# Side-chain replacements in a minibinder against a chorismate--pyruvate lyase family protein

The target was a chorismate--pyruvate lyase family protein from Halomicrobium salinisoli.

Target sequence: MAEDSELRRLLTELQEVCDPPLSPAERILLTTDGTVTRALESLALAPVDVDIVRREVENSTLYRCVTLEPESSRPAITAKTEVDLDAVGGALERKLLSDHRGLGRLLYEGEFETRRDIREIDYQKEAPRFVSESRGPYLTRWYTISLDGEEFTSITEYFSRPELRDLCTRSRTQGQK

Starting binder sequence: MSELERRVRELFRRSRVAVAAGFIRIRDDIDEISIFILKNGKIKVTVFYDDYIISAELDDEEELIRFLEEYLEERR

Co-folded model of the target and the binder:
């Protein structure tokens, strides 16, 4: 059954508490089912660097925090990823343990059949220190990824509203010419 | 999962709780708690504090509830 009406409801409710209201770019980023890195590259019209700021493995769970930083910008998005390594196994486990790139790109390049399900979107003024040096307030998006029908990872993305606003302003000004 | 979800929501009435098939995510102020329900009935729980992480593997739902109650006690 489609979850699109629930996502629209969540977005509408979020818009009522955000100040300022959600921009079109923010609405698209929060609801995209593609990789957020590629979406951010398109928004910035520039490459986006993926930097691992924290990586730990404990109890067969991989914890990873990465920042996504458009060229000539501060980090706009931080992603916290938790992966159940027992559920993935094999080649994907090895790639996750050895590769420093974003999970979405790894899954795409490995030709894994996956489904992404957005579970929650939210607004928060502050974030934990593991959410890099970007500025608040933040929009957050929580989603899960399933492989062969089994959820194996939980991802929380923190979107810095000031950094996204600055990026959109810069990109629009450049495009005017 | 629905009974566990109910118990977790009762403990965290003032917090944001979100649930998926095998996951529970709680945002309690700035702290985040991630709960993975494994096929064998064991539970992996992680608390993301401002600048450090504590994790545990628990034997069952009752251990999880006790863990969360201890977390809440320490936050008071």
């Amino acid at each position: 059954m489609a979850e699109d009406s629930e996502l629209r409801r969540l977005l509408t409710e979020l818009q009522e508490v955000c100040d300022p209201p959600l921009s079109p770019a923010e609405r698209i980023l929060l609801t995209t089912d593609g990789t957020v890195t590629r979406a951010l590259e398109s928004l910035a019209l520039a490459p986006v660097d993926v930097d691992i700021v924290r990586r730990e493995v404990e109890n067969s769970t991989l914890y990873r925090c990465v920042t996504l930083e458009p060229e000539s910008s501060r980090p706009a998005i931080t992603a916290k990823t938790e992966v159940d390594l027992d559920a993935v196994g094999g080649a994907l486990e090895r790639k996750l343990l050895s590769d420093h790139r974003g999970l979405g790109r790894l899954l795409y390049e490995g030709e894994f059949e996956t489904r992404r399900d957005i579970r929650e979107i939210d607004y928060q003024k502050e974030a934990p220190r593991f959410v890099s040096e970007s500025r608040g307030p933040y929009l957050t998006r929580w989603y899960t990824i399933s492989l062969d029908g089994e959820e194996f990872t939980s991802i929380t993305e923190y979107f810095s509203r000031p950094e996204l606003r600055d990026l959109c302003t810069r990109s629009r000004t450049q495009g005017q010419k | 999962m629905s009974e566990l979800e109910r118990r977790v929501r009762e403990l965290f009435r003032r917090s944001r709780v979100a649930v998926a098939a095998g996951f529970i995510r709680i945002r309690d102020d700035i702290d985040e708690i991630s709960i993975f329900i494994l096929k064998n009935g064991k539970i992996k729980v992680t608390v993301f504090y401002d600048d450090y992480i504590i994790s545990a593997e628990l034997d069952d739902e009752e251990e999880l509830i006790r863990f969360l109650e201890e977390y809440l006690e320490e936050r008071r």

All structures and effects on binding described here were predicted by computer, not measured.

## 1. A20S/R25Y/L38K/S55E

In the binder, loop residue A20 lay against target R119 and W142, while R25, on strand 2, touched target W142 and hydrogen-bonded to T156. Binder L38, on strand 3, grazed target D84, and S55, on strand 5, hydrogen-bonded to target E58. The predicted verdict on binding was an improvement, and this variant became the running best.

Binder S20 gained a hydrogen bond to target E151, Y25 stayed against target W142, K38 brushed target N59, and E55 sat near the like-charged target E56 and E58. The serine's bond may have helped, but no replacement was tested alone.

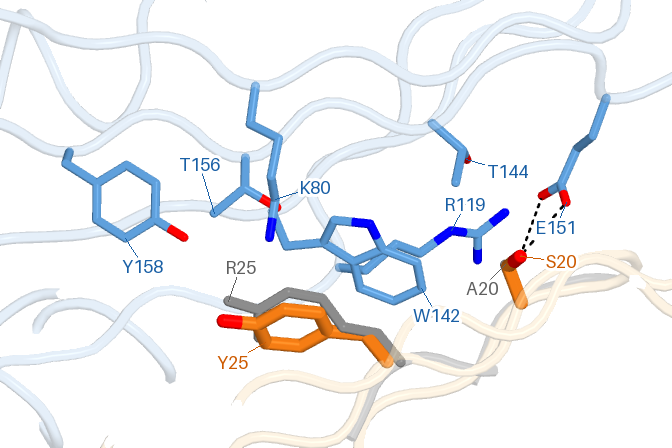
A20S and R25Y near target R119, W142 and E151, with old side chains gray, new ones orange and target residues blue. These views use one predicted model apiece and draw its polar contacts as dashes; the discussion ignores those that don't recur across predictions.

## 2. Y25K/F36Y

Binder Y25 rested on target W142, and F36, on strand 3, on target D84. The variant showed improved predicted binding, and both replacements were carried forward.

Binder K25 kept the W142 contact and added a salt bridge to target E82 and a hydrogen bond to S154, despite lying near target K80. Binder Y36 hydrogen-bonded to target D84 and the E151 backbone. Either or both may have helped by giving this acidic surface polar partners without sacrificing packing.

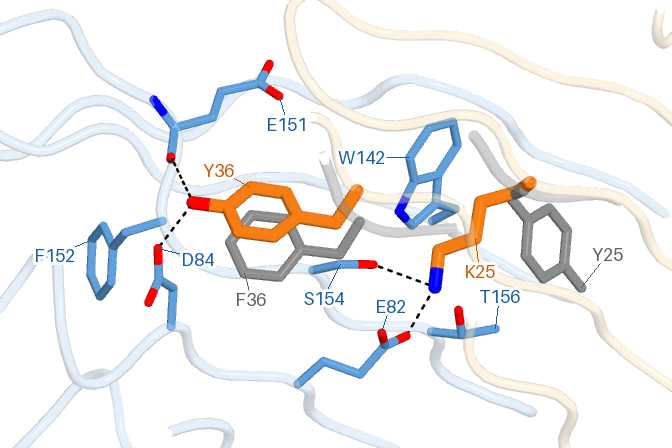
Y25K and F36Y with target E82, D84, W142, E151 and S154.

## 3. F23H/K25G/R27H/K44R

On binder strand 2, F23 covered target W142, E151, T153 and S154, K25 paired with target E82, and R27 with target E120 and D122. Binder K44, on strand 4, hydrogen-bonded to target T61 and the N59 backbone. What these replacements did was sharply reduce predicted binding, so they were dropped.

The binder could not be placed reliably, leaving its contacts unknown. Changing three interface residues on one strand probably cost both packing and charge pairing, and glycine also tends to destabilize strands.

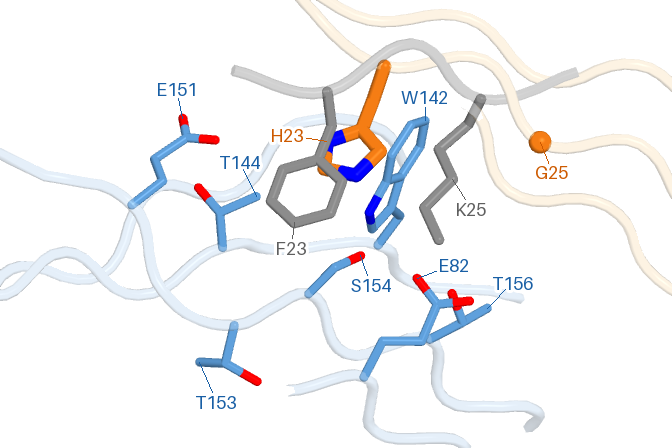
F23H and K25G with target E82, W142, T153 and S154.

## 4. A18D

Binder A18, on strand 1, nestled against target E120 and W142. The computed verdict was weaker binding, and alanine stayed.

Aspartate touched the same residues but put a negative charge beside target E120, which lost its salt bridge to binder R27. Repulsion was the likely cause.

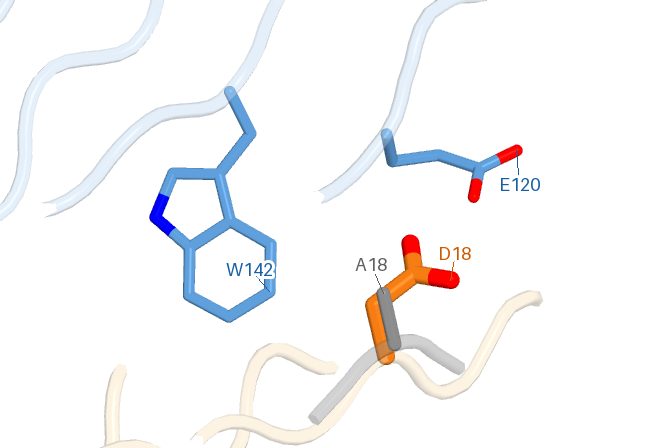
A18D with target E120 and W142.

## 5. F48W

Binder F48, on strand 4, lay across target Y63, K80 and E82. The variant showed essentially unchanged predicted binding and was not kept.

Tryptophan also reached target F130 and hydrogen-bonded to E82. However, binder K25 lost its salt bridge to that glutamate, and binder T46 its hydrogen bond to target Y63. Gains and losses may have cancelled.

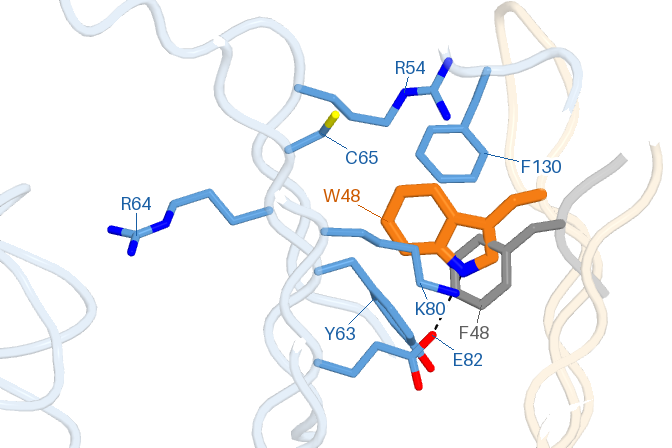
F48W with target Y63, K80, E82 and F130.

## 6. S20R/I30V

In the binder's loops, S20 touched target R119 and W142 and hydrogen-bonded to E151, while I30 only skimmed target E126, A127 and P128. The pair's effect was to weaken predicted binding greatly, and the running best stood.

No dependable model of the complex emerged. A bulky positive side chain beside target R119 was a plausible cause, although the valine's share was not separated.

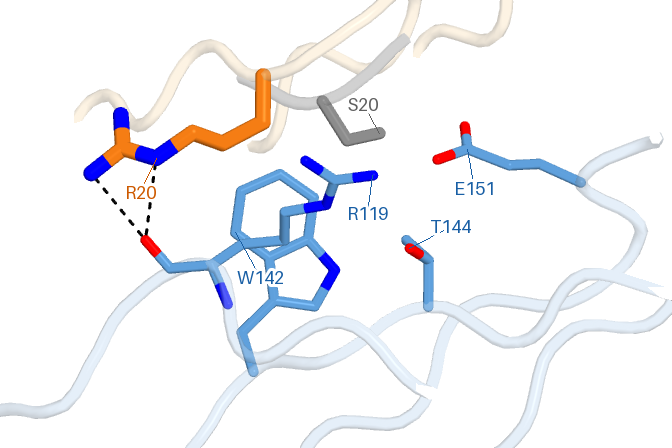
S20R with target R119, W142 and E151.

## 7. A18L/I30W/K38L/T46I

Binder A18 contacted target E120 and W142, and T46, on strand 4, hydrogen-bonded to target Y63. Binder I30 and K38 made only glancing contacts. The verdict was far worse predicted binding, and nothing was retained.

The binder's placement was too uncertain to interpret. Leucine may have crowded target W142, and isoleucine lacks the hydroxyl needed to bond with target Y63.

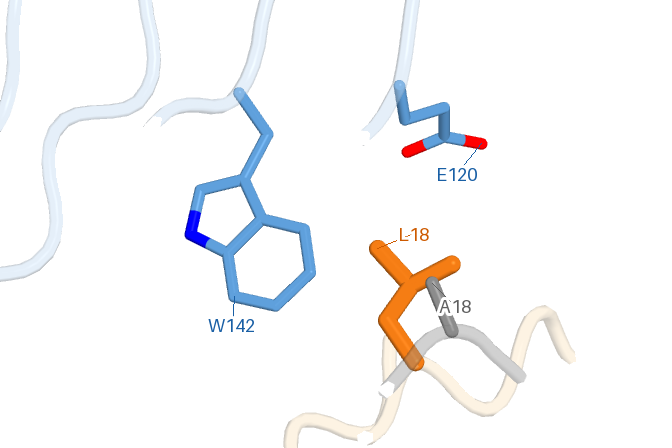
A18L with target E120 and W142.

## 8. A18Y/K25R/D29E/E32Y

Binder A18 sat against target E120 and W142, and binder K25 paired with target E82. The binder's loop residue D29 hydrogen-bonded to target Q124, K125 and E126, and its E32, on strand 3, paired with target K80. The variant showed greatly reduced predicted binding and was discarded.

Binder Y18 hydrogen-bonded to target E120, and R25 to target T156, but the salt bridges to target E82 and K80 disappeared, and binder E29 held no lasting contact. Those losses probably outweighed the gains, though no single replacement could be blamed.

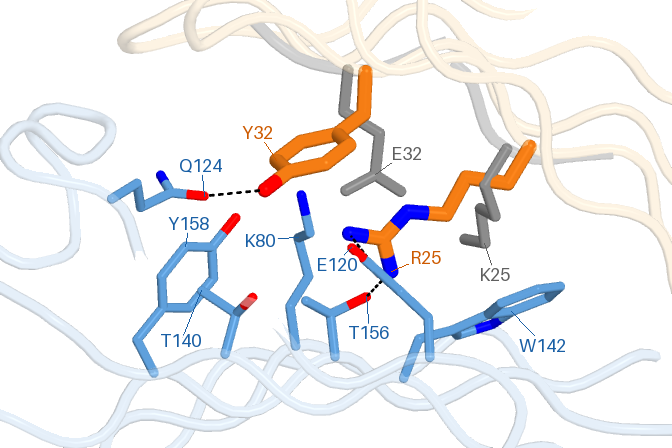
K25R and E32Y with target K80, W142, T156 and Y158.

## 9. K44R

Binder K44 hydrogen-bonded to target T61 and the N59 backbone. What arginine did on its own was strengthen predicted binding, giving a new running best.

Binder R44 lost the backbone bond but both hydrogen-bonded to and leaned on target T61. Its broad guanidinium group may have fitted this surface better. The result suggested that the setback in variant 3 came from the accompanying replacements.

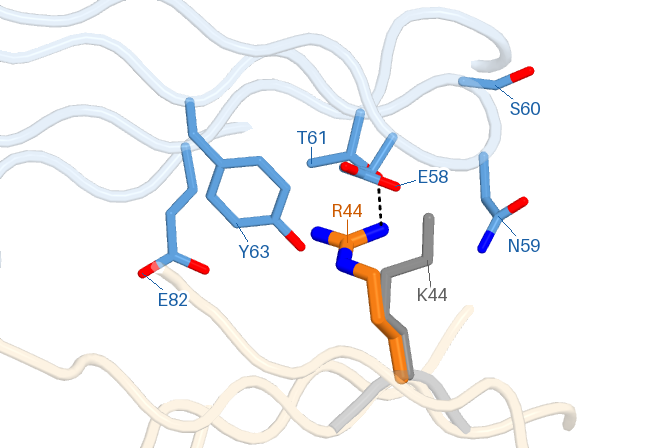
K44R with target N59, T61 and Y63.

## 10. F23Y/Y52D

Binder F23 covered target W142, T144, E151, T153 and S154, while loop residue Y52 grazed target R54. The predicted verdict was steady binding, and neither replacement was adopted.

Binder Y23 still touched target W142, T153 and S154, and binder D52 found no consistent partner. Keeping the ring at one position and losing little at the other could explain the tolerance.

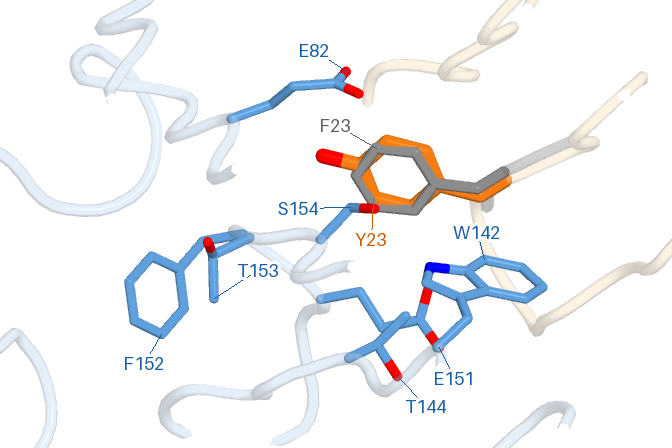
F23Y with target W142, T153 and S154.

## 11. R16V/G22R

Binder R16, on strand 1, paired with target D122 and hydrogen-bonded to the Y123 backbone. The backbone of binder loop residue G22 bonded to target E151. The variant showed about the same predicted binding and was set aside.

Binder V16 scarcely reached target D122, whereas R22 kept its backbone bond and added a salt bridge to target E150. One charge pair may have made up for the other.

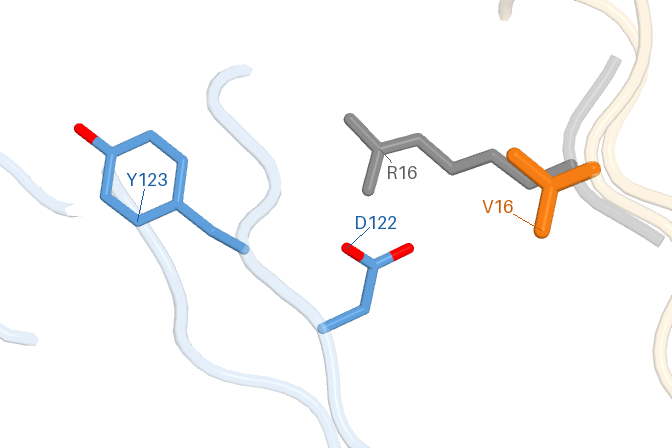
R16V with target D122 and Y123.

## 12. F23Y

Binder F23, lying on the patch around target W142, was now replaced alone. What this did was leave predicted binding much as it was, so phenylalanine remained.

Tyrosine contacted target W142, T144, T153 and S154 without forming a hydrogen bond to the target. Its hydroxyl apparently added little to the ring.

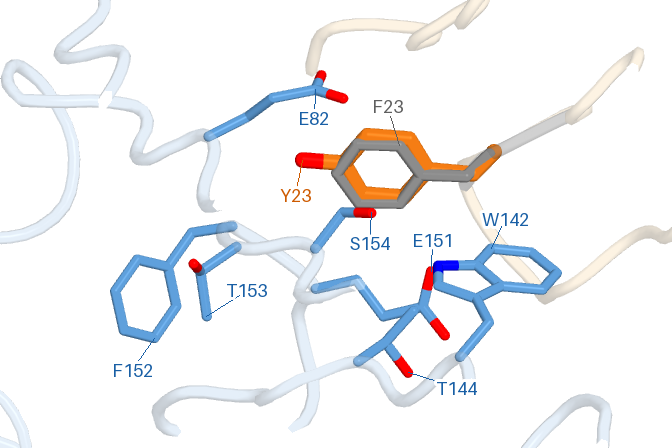
F23Y with target W142, T144, T153 and S154.

## 13. S34T

Binder S34, on strand 3, hydrogen-bonded to target E82. The computed verdict was poorer binding, and serine stayed.

Threonine kept the bond and added packing on that glutamate. Elsewhere, binder S20 lost contact with target W142, and the backbones of binder A21 and D50 lost bonds to target E151 and R54, respectively. The extra methyl group may have shifted how the binder sat.

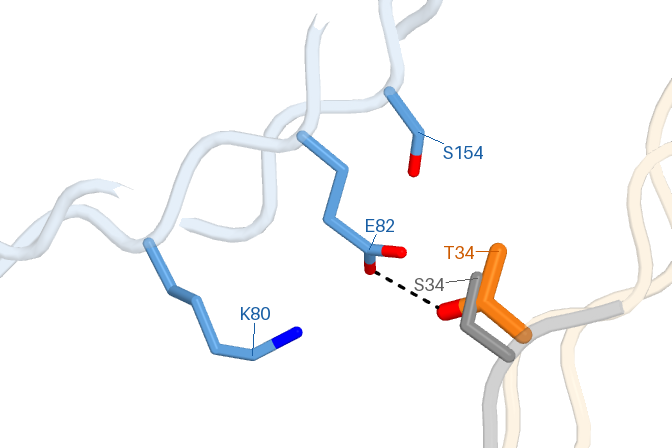
S34T with target K80, E82 and S154.

## 14. A18S/R27A/K39I/E55R

Binder A18 touched target E120 and W142, R27 paired with target E120 and D122, and loop residue K39 brushed target E150. Binder E55 lay against target E58 and hydrogen-bonded to N59 and Y63. The variant showed much weaker predicted binding and was dropped.

Binder S18 hydrogen-bonded to target E120, I39 rested on target E150, and R55 formed salt bridges with target E56 and E58. Binder A27 had no stable contact. Losing the arginine's charge pairs and the glutamate's hydrogen bonds may have outweighed those gains.

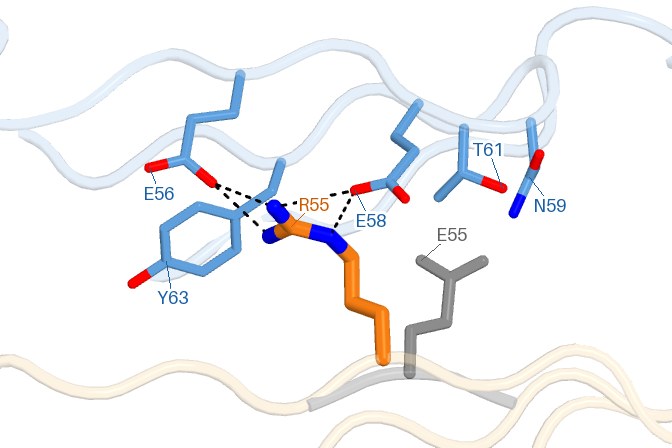
E55R with target E56, E58, N59 and Y63.

## 15. T46N/Y52L

Binder T46 packed against and hydrogen-bonded to target Y63, while binder Y52 grazed target R54. The pair's effect was to reduce predicted binding, and neither was kept.

Binder N46 preserved both interactions and L52 made no steady contact, so the direct contacts explained little. Asparagine's lower preference for strands may have mattered, as may the lost bond between binder D50's backbone and target R54.

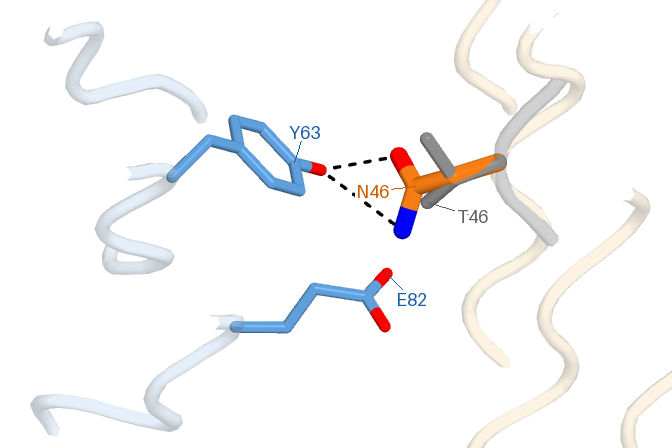
T46N with target Y63 and E82.

## What this target wants from a binder

The best design was variant 9, which differed from the start by A20S/R25K/F36Y/L38K/K44R/S55E and was predicted to bind far better.

Final sequence: MSELERRVRELFRRSRVAVSAGFIKIRDDIDEISIYIKKNGKIRVTVFYDDYIIEAELDDEEELIRFLEEYLEERR

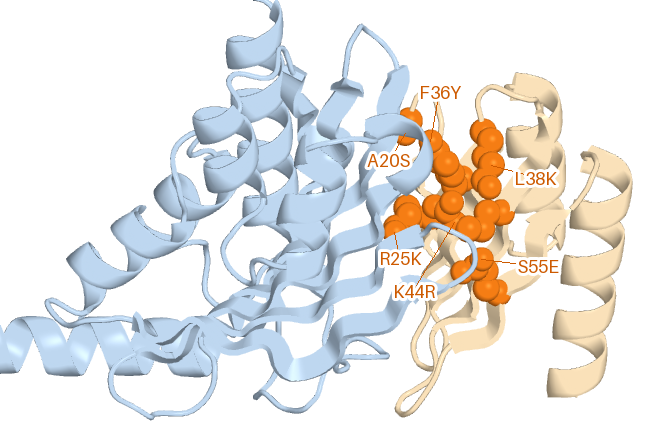
The final complex, with the target pale blue, the binder pale orange and side chains that differ from the start as orange spheres.

The predictions favored binder strands that matched a largely acidic surface while covering its aromatic residues. Packing came from phenylalanine or tyrosine at binder position 23 on target W142, and phenylalanine or tryptophan at 48 on target Y63. Salt bridges joined binder R16 and R27 to the target's E120 and D122 patch, K25 to target E82, E32 to target K80, and D50 to target R129. Binder S20, S34, Y36, R44, T46 and E55 supplied hydrogen bonds, although only arginine at 44 was shown to help on its own.

The predictions disfavored an acid at binder position 18 and threonine at 34. Less certainly, because the replacements came in groups, they argued against bulk at 18 or 20, replacing T46, and giving up the salt bridges at 25, 27 and 32.